Nanobody substitutions against a putative head tail adaptor

Target, a putative head tail adaptor: MNVNPGELNKRIEIKTFDKKTGESILVRKCWAKITNTSGKEIIKNNVDIESVESRFLVRYSVIPVTKNMEIHFRDMIFDIQYTNEYGYSKQYVEILATFKDWNSK

Starting nanobody, numbered sequentially along the chain: QVQLVESGGGLVQPGGSLRLSCAASGFTIGDNIMYWVRQAPGKGPEWLSHMEPKSNKTKYTDSVKGRFTISRDNAKNTLYLQMNSLKPDDTAVYYCVANSDEEYDLDYWGQGTQVTVSS

Backbone model:
Amino acid sequence: MNVNPGELNKRIEIKTFDKKTGESILVRKCWAKITNTSGKEIIKNNVDIESVESRFLVRYSVIPVTKNMEIHFRDMIFDIQYTNEYGYSKQYVEILATFKDWNSK
Amino acid sequence: QVQLVESGGGLVQPGGSLRLSCAASGFTIGDNIMYWVRQAPGKGPEWLSHMEPKSNKTKYTDSVKGRFTISRDNAKNTLYLQMNSLKPDDTAVYYCVANSDEEYDLDYWGQGTQVTVSS
């Protein structure tokens, strides 16, 4: 398993949703390598994007990243589908996430 | 040099309370995501709670929700964990953890404080 740490160069935020308050809660900030795995591009205002997937490679942390959390990258929001410890070595985690919406803030 | 120092652990009876403190230096706790994590003997680390920077937003794992309260005092640069209704299963070393947004994505850990809940 070979990961070049310098390739983790995109800043992301991972957030969870609090059902009781309706607020997003920041869980973690991290550097990621982002790979688009769907073969489709994310184009702002393209309503035909239904299943754009990206893989986010981040450093391992005991602070959990779980299904139903979101990744925020620039003005994009992704729904996390699953996570996998890359090579089971507790060095890196791979997160598969699908594009959800634009953060117009 | 970032440093986190936990204190306030000890031996307590079931149903008792403890307040843990985590004194931070080398960074401002109010600007960082702060976490409490524990590790019981023979088990892996378990995330308990975290607090967002600059806000009062908090999240708790189900096993401690309603019993534990995370808080911070920005003037003292100190994080707290108020633990009530303690159970033997809460016996563990408790760690304060910070998610640094420095260039290396390092999670900073204290040395831990032992909490033992026993008759």

All structures and binding changes here are computed predictions, unconfirmed by measurement.

1. The first step makes Y35->F/E102->R in the starting design, the initial reference. Y35 in CDR1 hydrogen-bonds to the backbone of target V27 and rests on target I63, while E102 in CDR3 grazes target W31. At first pass, the pair seems to hurt predicted binding badly. No reliable pose emerges. Losing the tyrosine hydroxyl may be responsible, though the charge reversal could also contribute.

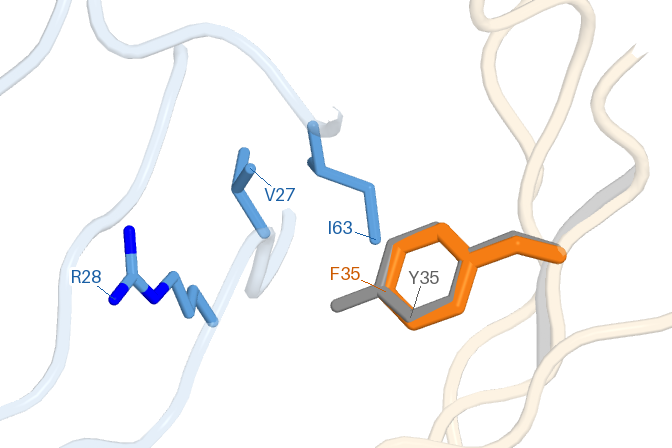
Y35->F beside target V27, R28 and I63, with the old side chain gray, the new one orange and target residues blue. Throughout, dashed lines are the polar contacts of just the one model drawn; the text goes by what most predictions agree on, which may be fewer bonds.

2. S100->R/D101->T alters CDR3, where S100 brushes target R11 and D101 forms a salt bridge with target K29. As far as modelled binding goes, this is about neutral, and the reference stands. R100 finds no steady partner, and T101 meets target K29 through packing and a backbone hydrogen bond. Binder D105 loses its salt bridge to target R11, perhaps offset by binder Y104 settling against target R11, K29 and C30.

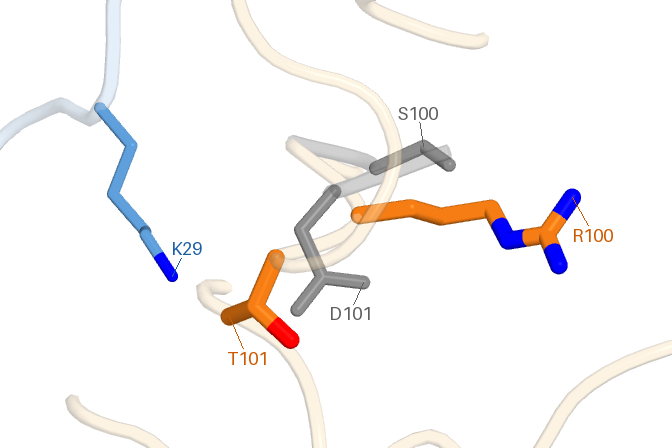
S100->R/D101->T near target K29, with the old binder overlaid on the new pose.

3. N99->I/D101->E replaces two CDR3 partners of target K29: N99 hydrogen-bonds to its backbone and D101 pairs with its charge. Given these substitutions, the variant is expected to far surpass the reference, and it takes over that role. I99 lies against target R28 and I63. E101 contacts target R11 and W31, with a salt bridge to the first and a backbone hydrogen bond to the second. Added nonpolar packing and the acid's longer reach may both help.

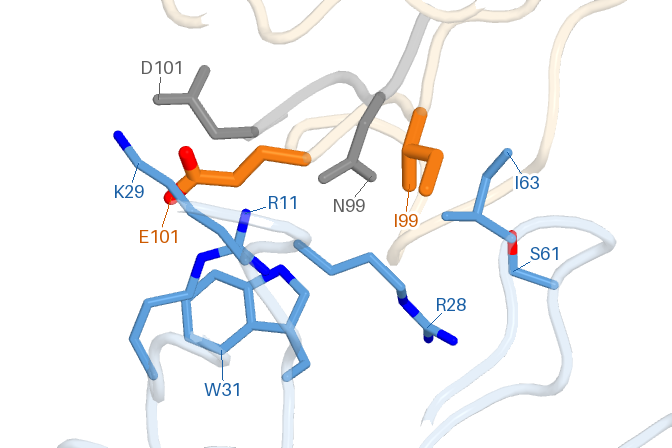
N99->I/D101->E among target R11, R28, K29, W31 and I63.

4. Y104->N/L106->Y changes CDR3 near target R59, which is hydrogen-bonded to the backbone of Y104 and lightly touched by L106. The predicted verdict is roughly neutral for binding, and neither is kept. N104 skims target W31 and R59, and Y106 skims only the latter, suggesting that these side chains contribute little.

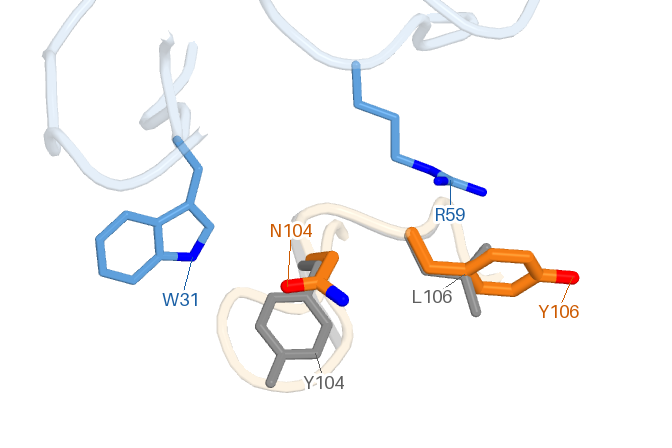
Y104->N/L106->Y beside target W31 and R59.

5. I99->V/D105->L shortens the side chain lying on target R28 and I63 and removes a CDR3 acid. D105 salt-bridges target R11, hydrogen-bonds to the backbone of target W31, and contacts target C30, W31 and R59. A quick look suggests severe harm to predicted binding. The variant cannot be placed reliably, plausibly because leucine makes neither polar interaction and valine fills less space.

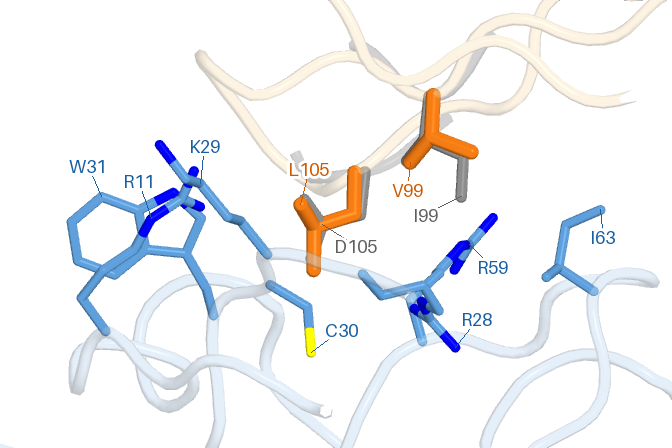
I99->V/D105->L among target R11, R28, W31, R59 and I63.

6. I33->Y/H50->W enlarges two residues facing a target strand. I33 in CDR1 touches target L26 and R28, while H50 in CDR2 hydrogen-bonds to the backbone of target L26 and leans on target V27. For computed binding, the pair is strongly detrimental. The pose is uncertain, and the larger rings may crowd the strand.

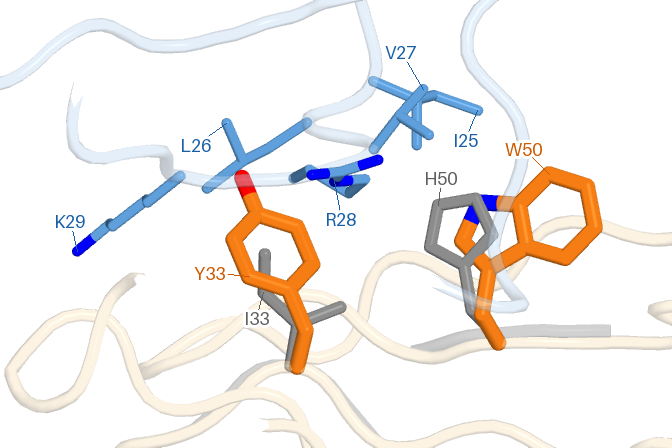
I33->Y/H50->W overlaid on the earlier pose, along target I25 to K29.

7. Y35->Q/D107->E removes the ring resting on target V27 and I63 and lengthens a CDR3 acid that hydrogen-bonds to target S61 and the backbone of target V62. The variant is expected to fall far short of the reference. No dependable complex is found, possibly because both sites need their polar groups at a particular reach.

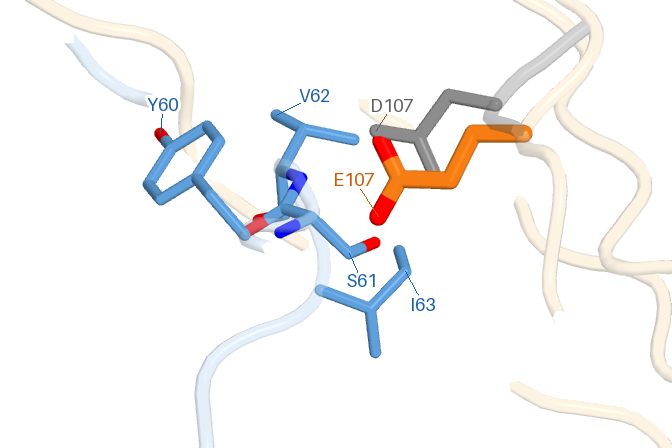
D107->E overlaid on the earlier pose, beside target Y60 to I63.

8. I29->L/I99->L swaps two isoleucines for their isomer. I29 in CDR1 has no lasting target contact, whereas I99 meets target R28 and I63. The computed verdict is strongly destabilizing for binding. The pose shifts, L29 remains unengaged, and L99 keeps target R28 but loses I63. Binder V97 also leaves target V62. Branching at position 99 probably matters, although L29 could act indirectly.

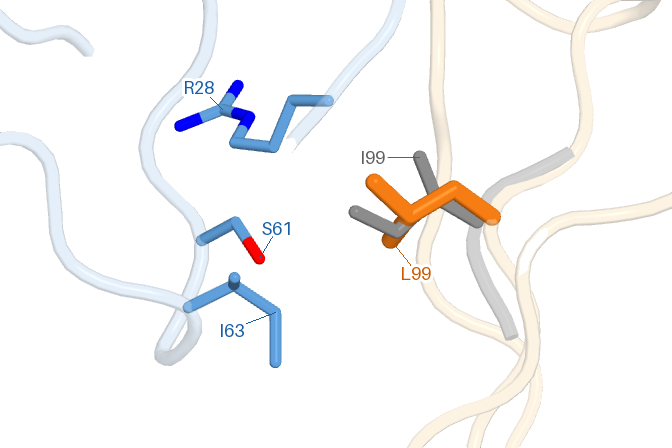
I99->L near target R28, S61 and I63.

9. I33->W/E101->W puts tryptophans where I33 touches target L26 and R28 and where E101 engages target R11 and W31. On a quick reading, predicted binding suffers greatly. W33 retains only target L26, and W101 lies on target R11 and K29 without a salt bridge. Binder D62 also approaches the like-charged target D18. Excess bulk and poorer charge pairing are both plausible causes.

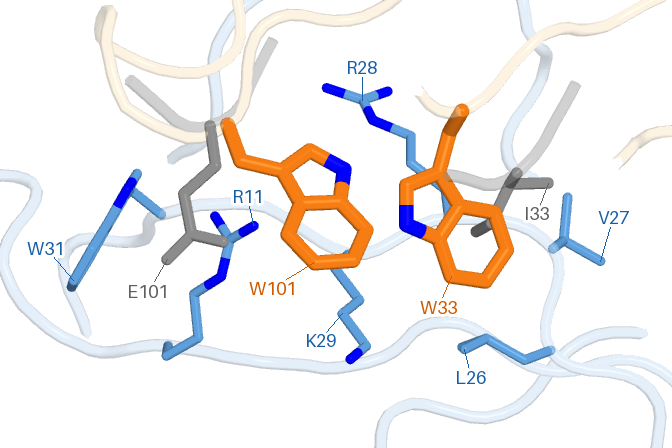
I33->W/E101->W among target R11, L26, R28, K29 and W31.

10. Y35->R/D105->L replaces the side chains that hydrogen-bond to the target backbone at V27 and W31. Where predicted binding is concerned, this is highly detrimental. No trustworthy pose results. Arginine may sit poorly against nonpolar target V27 and I63, and leucine offers no charge to target R11.

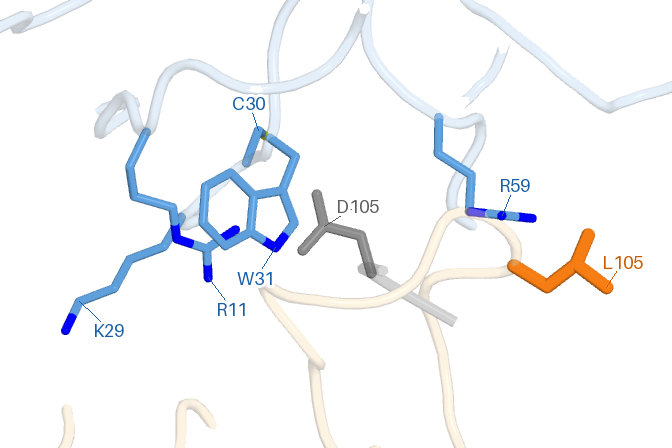
D105->L overlaid on the earlier pose, near target R11, C30, W31 and R59.

11. Y35->L/K59->M changes the tyrosine on target V27 and I63 and a CDR2 lysine lying against target T16 and I25. With both substitutions, the variant is expected to bind far less well than the reference. Its placement is unresolved. As in step 1, nonpolar character alone may be insufficient at binder position 35.

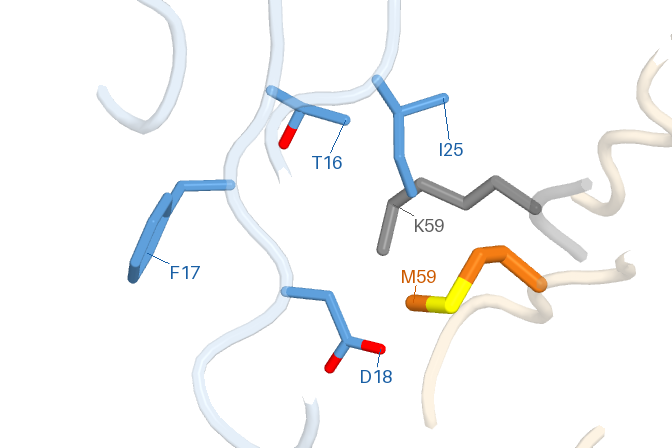
K59->M beside target T16, F17, D18 and I25.

12. K59->Y/Y104->Q replaces the same lysine on target T16 and I25, along with the tyrosine whose backbone bonds to target R59. The modelled verdict is stabilizing for binding, and this variant becomes the reference. Y59 rests on target I25, while Q104 makes only glancing contacts. Framework W47 of the binder gains target V27, P64 and M69. That broader nonpolar patch may explain the gain, which cannot be assigned to either substitution alone.

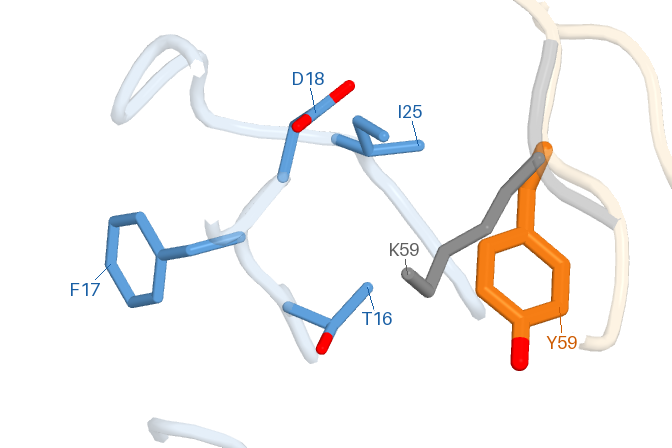
K59->Y beside target T16, F17, D18 and I25.

13. Y35->W/D105->N enlarges the ring at target V27 and I63 and neutralizes the acid paired with target R11. At a glance, the pair appears very damaging to predicted binding. No convincing pose is obtained. Tryptophan may not reproduce the hydroxyl's geometry, and asparagine keeps the shape of aspartate without its charge.

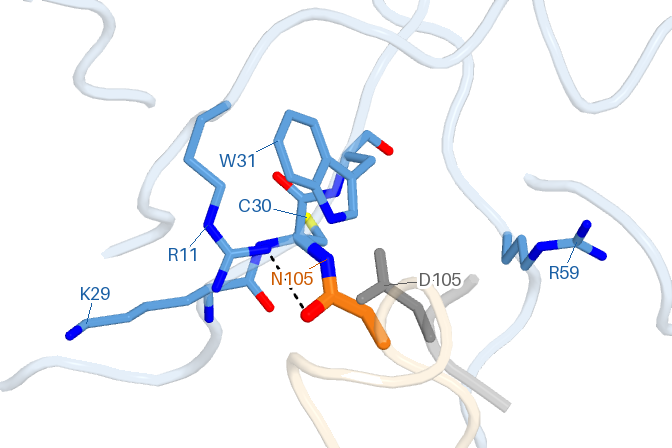
D105->N among target R11, K29, C30, W31 and R59.

14. I99->K/D105->N changes the isoleucine against target R28 and again removes the charge facing target R11. In terms of modelled binding, the combination is severely detrimental. The complex is too uncertain to read, but a more positive CDR3 probably suits this basic surface poorly.

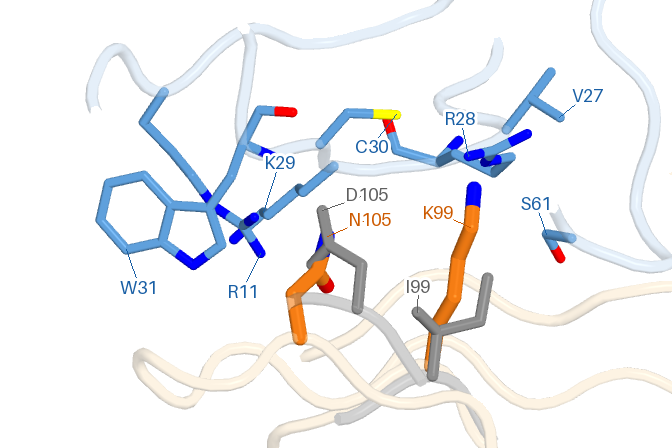
I99->K/D105->N overlaid on the earlier pose, near target R11, R28, K29 and W31.

15. Y35->E/K57->T replaces the tyrosine bonded to target V27 and a CDR2 lysine that contacts target E23 and hydrogen-bonds to the backbone of target S24. Given both, binding is expected to fall well below that of the reference. No pose is well supported, perhaps because two attachments to the same strand are disturbed together.

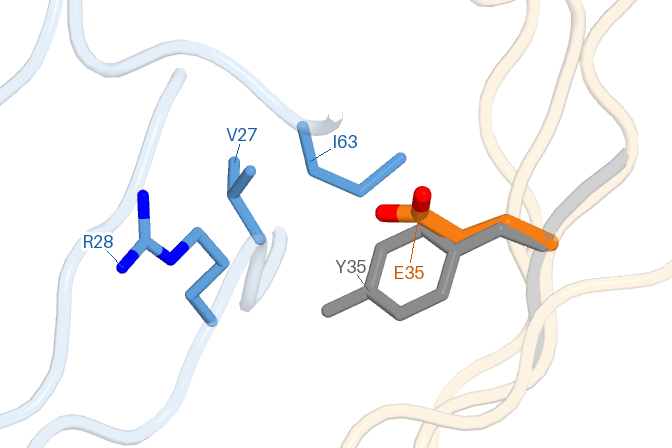
Y35->E overlaid on the earlier pose, beside target V27, R28 and I63.

16. H50->F/Q104->Y removes the histidine bonded to the backbone of target L26 and restores tyrosine where Q104 brushes target P5, L8, W31 and R59. The predicted verdict is heavily destabilizing for binding. F50 has no stable contact, and binder W47 loses target V27 and I63. Y104 spreads over target R11, K29, C30 and W31, which apparently cannot make up for those losses.

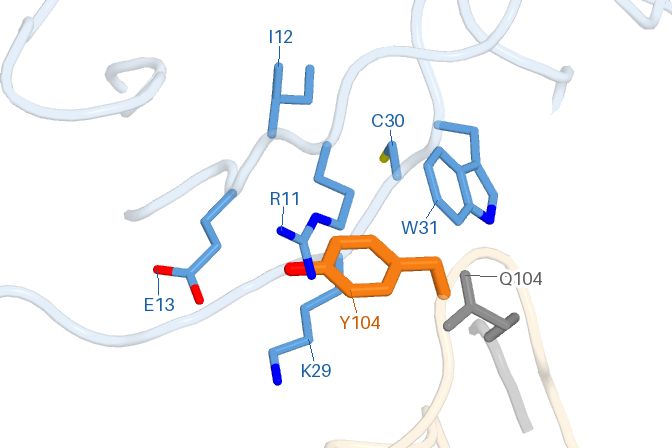
Q104->Y near target R11, K29, C30 and W31, with the old binder overlaid on the new pose.

17. H50->Y/L106->Q changes that histidine at target L26 and V27, plus the leucine grazing target R59. A first look indicates much weaker predicted binding. Y50 lies along target I25, L26 and V27 without the backbone hydrogen bond, and Q106 stays peripheral. Binder W47 loses target V27, I63 and M69, suggesting that a larger ring at position 50 disrupts neighboring packing.

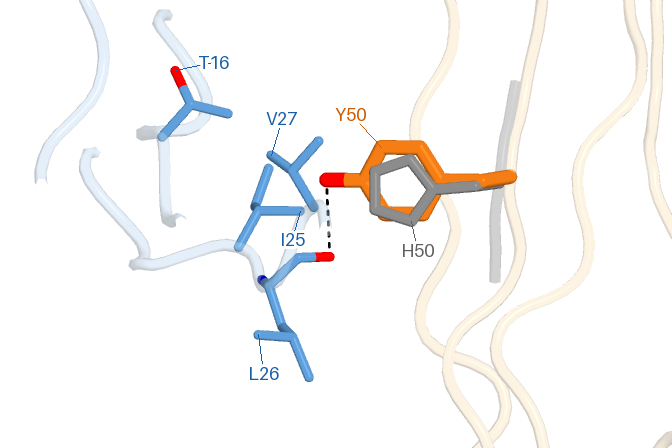
H50->Y beside target T16, I25, L26 and V27.

18. I33->L/Y59->R changes the isoleucine on target L26 and R28 and the tyrosine on target I25. As far as computed binding goes, the pair is about neutral and is not kept. Binder L33 adds target V27 and binder R59 adds target T16. These gains may balance the reduced packing of binder Y35 and W47.

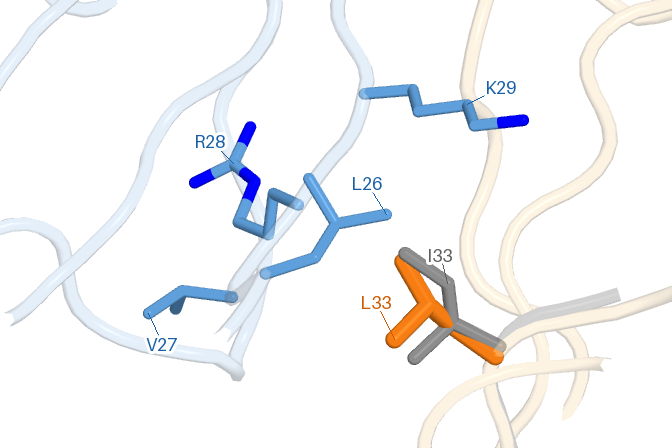
I33->L along target L26 to K29.

The best design comes from step 12, carries N99->I/D101->E/K59->Y/Y104->Q, and is predicted to bind far better than the start, with a confidently modelled interface: QVQLVESGGGLVQPGGSLRLSCAASGFTIGDNIMYWVRQAPGKGPEWLSHMEPKSNKTYYTDSVKGRFTISRDNAKNTLYLQMNSLKPDDTAVYYCVAISEEEQDLDYWGQGTQVTVSS

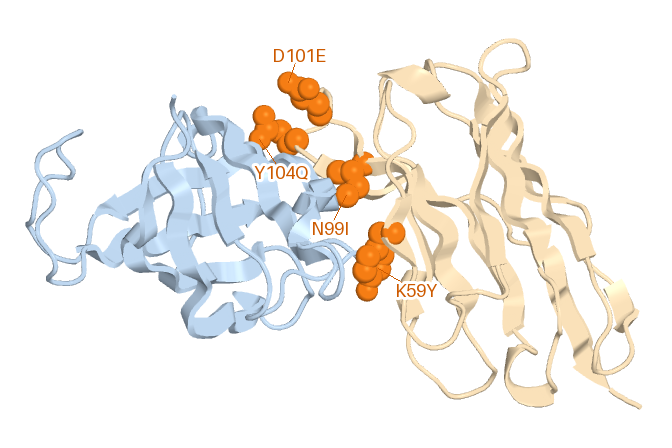
The whole final complex, with the target pale blue, the binder pale orange and side chains that differ from the start as orange spheres.

The predictions favor a binder that hydrogen-bonds to the target's strand backbone: K57 to target S24, H50 and E52 to target L26, Y35 to target V27, and D105 to target W31. Every variant replacing Y35, H50 or D105 fares far worse, although each carries a second substitution. In CDR3, the predictions favor isoleucine at 99 against target R28, the acids E101 and D105 around target R11, and D107 at target S61 and V62.

Nonpolar packing completes the modelled interface, with binder V37, P45, V97 and W109 around target V62, and binder W47 on target V27, I63, P64 and M69. Binder position 33 appears to suit isoleucine or leucine, while 59, 104 and 106 allow more variety. The predictions argue against large aromatics at binder positions 33, 50 and 101, altered shape or positive charge at 99, and trading a hydrogen bond to the target backbone for extra bulk.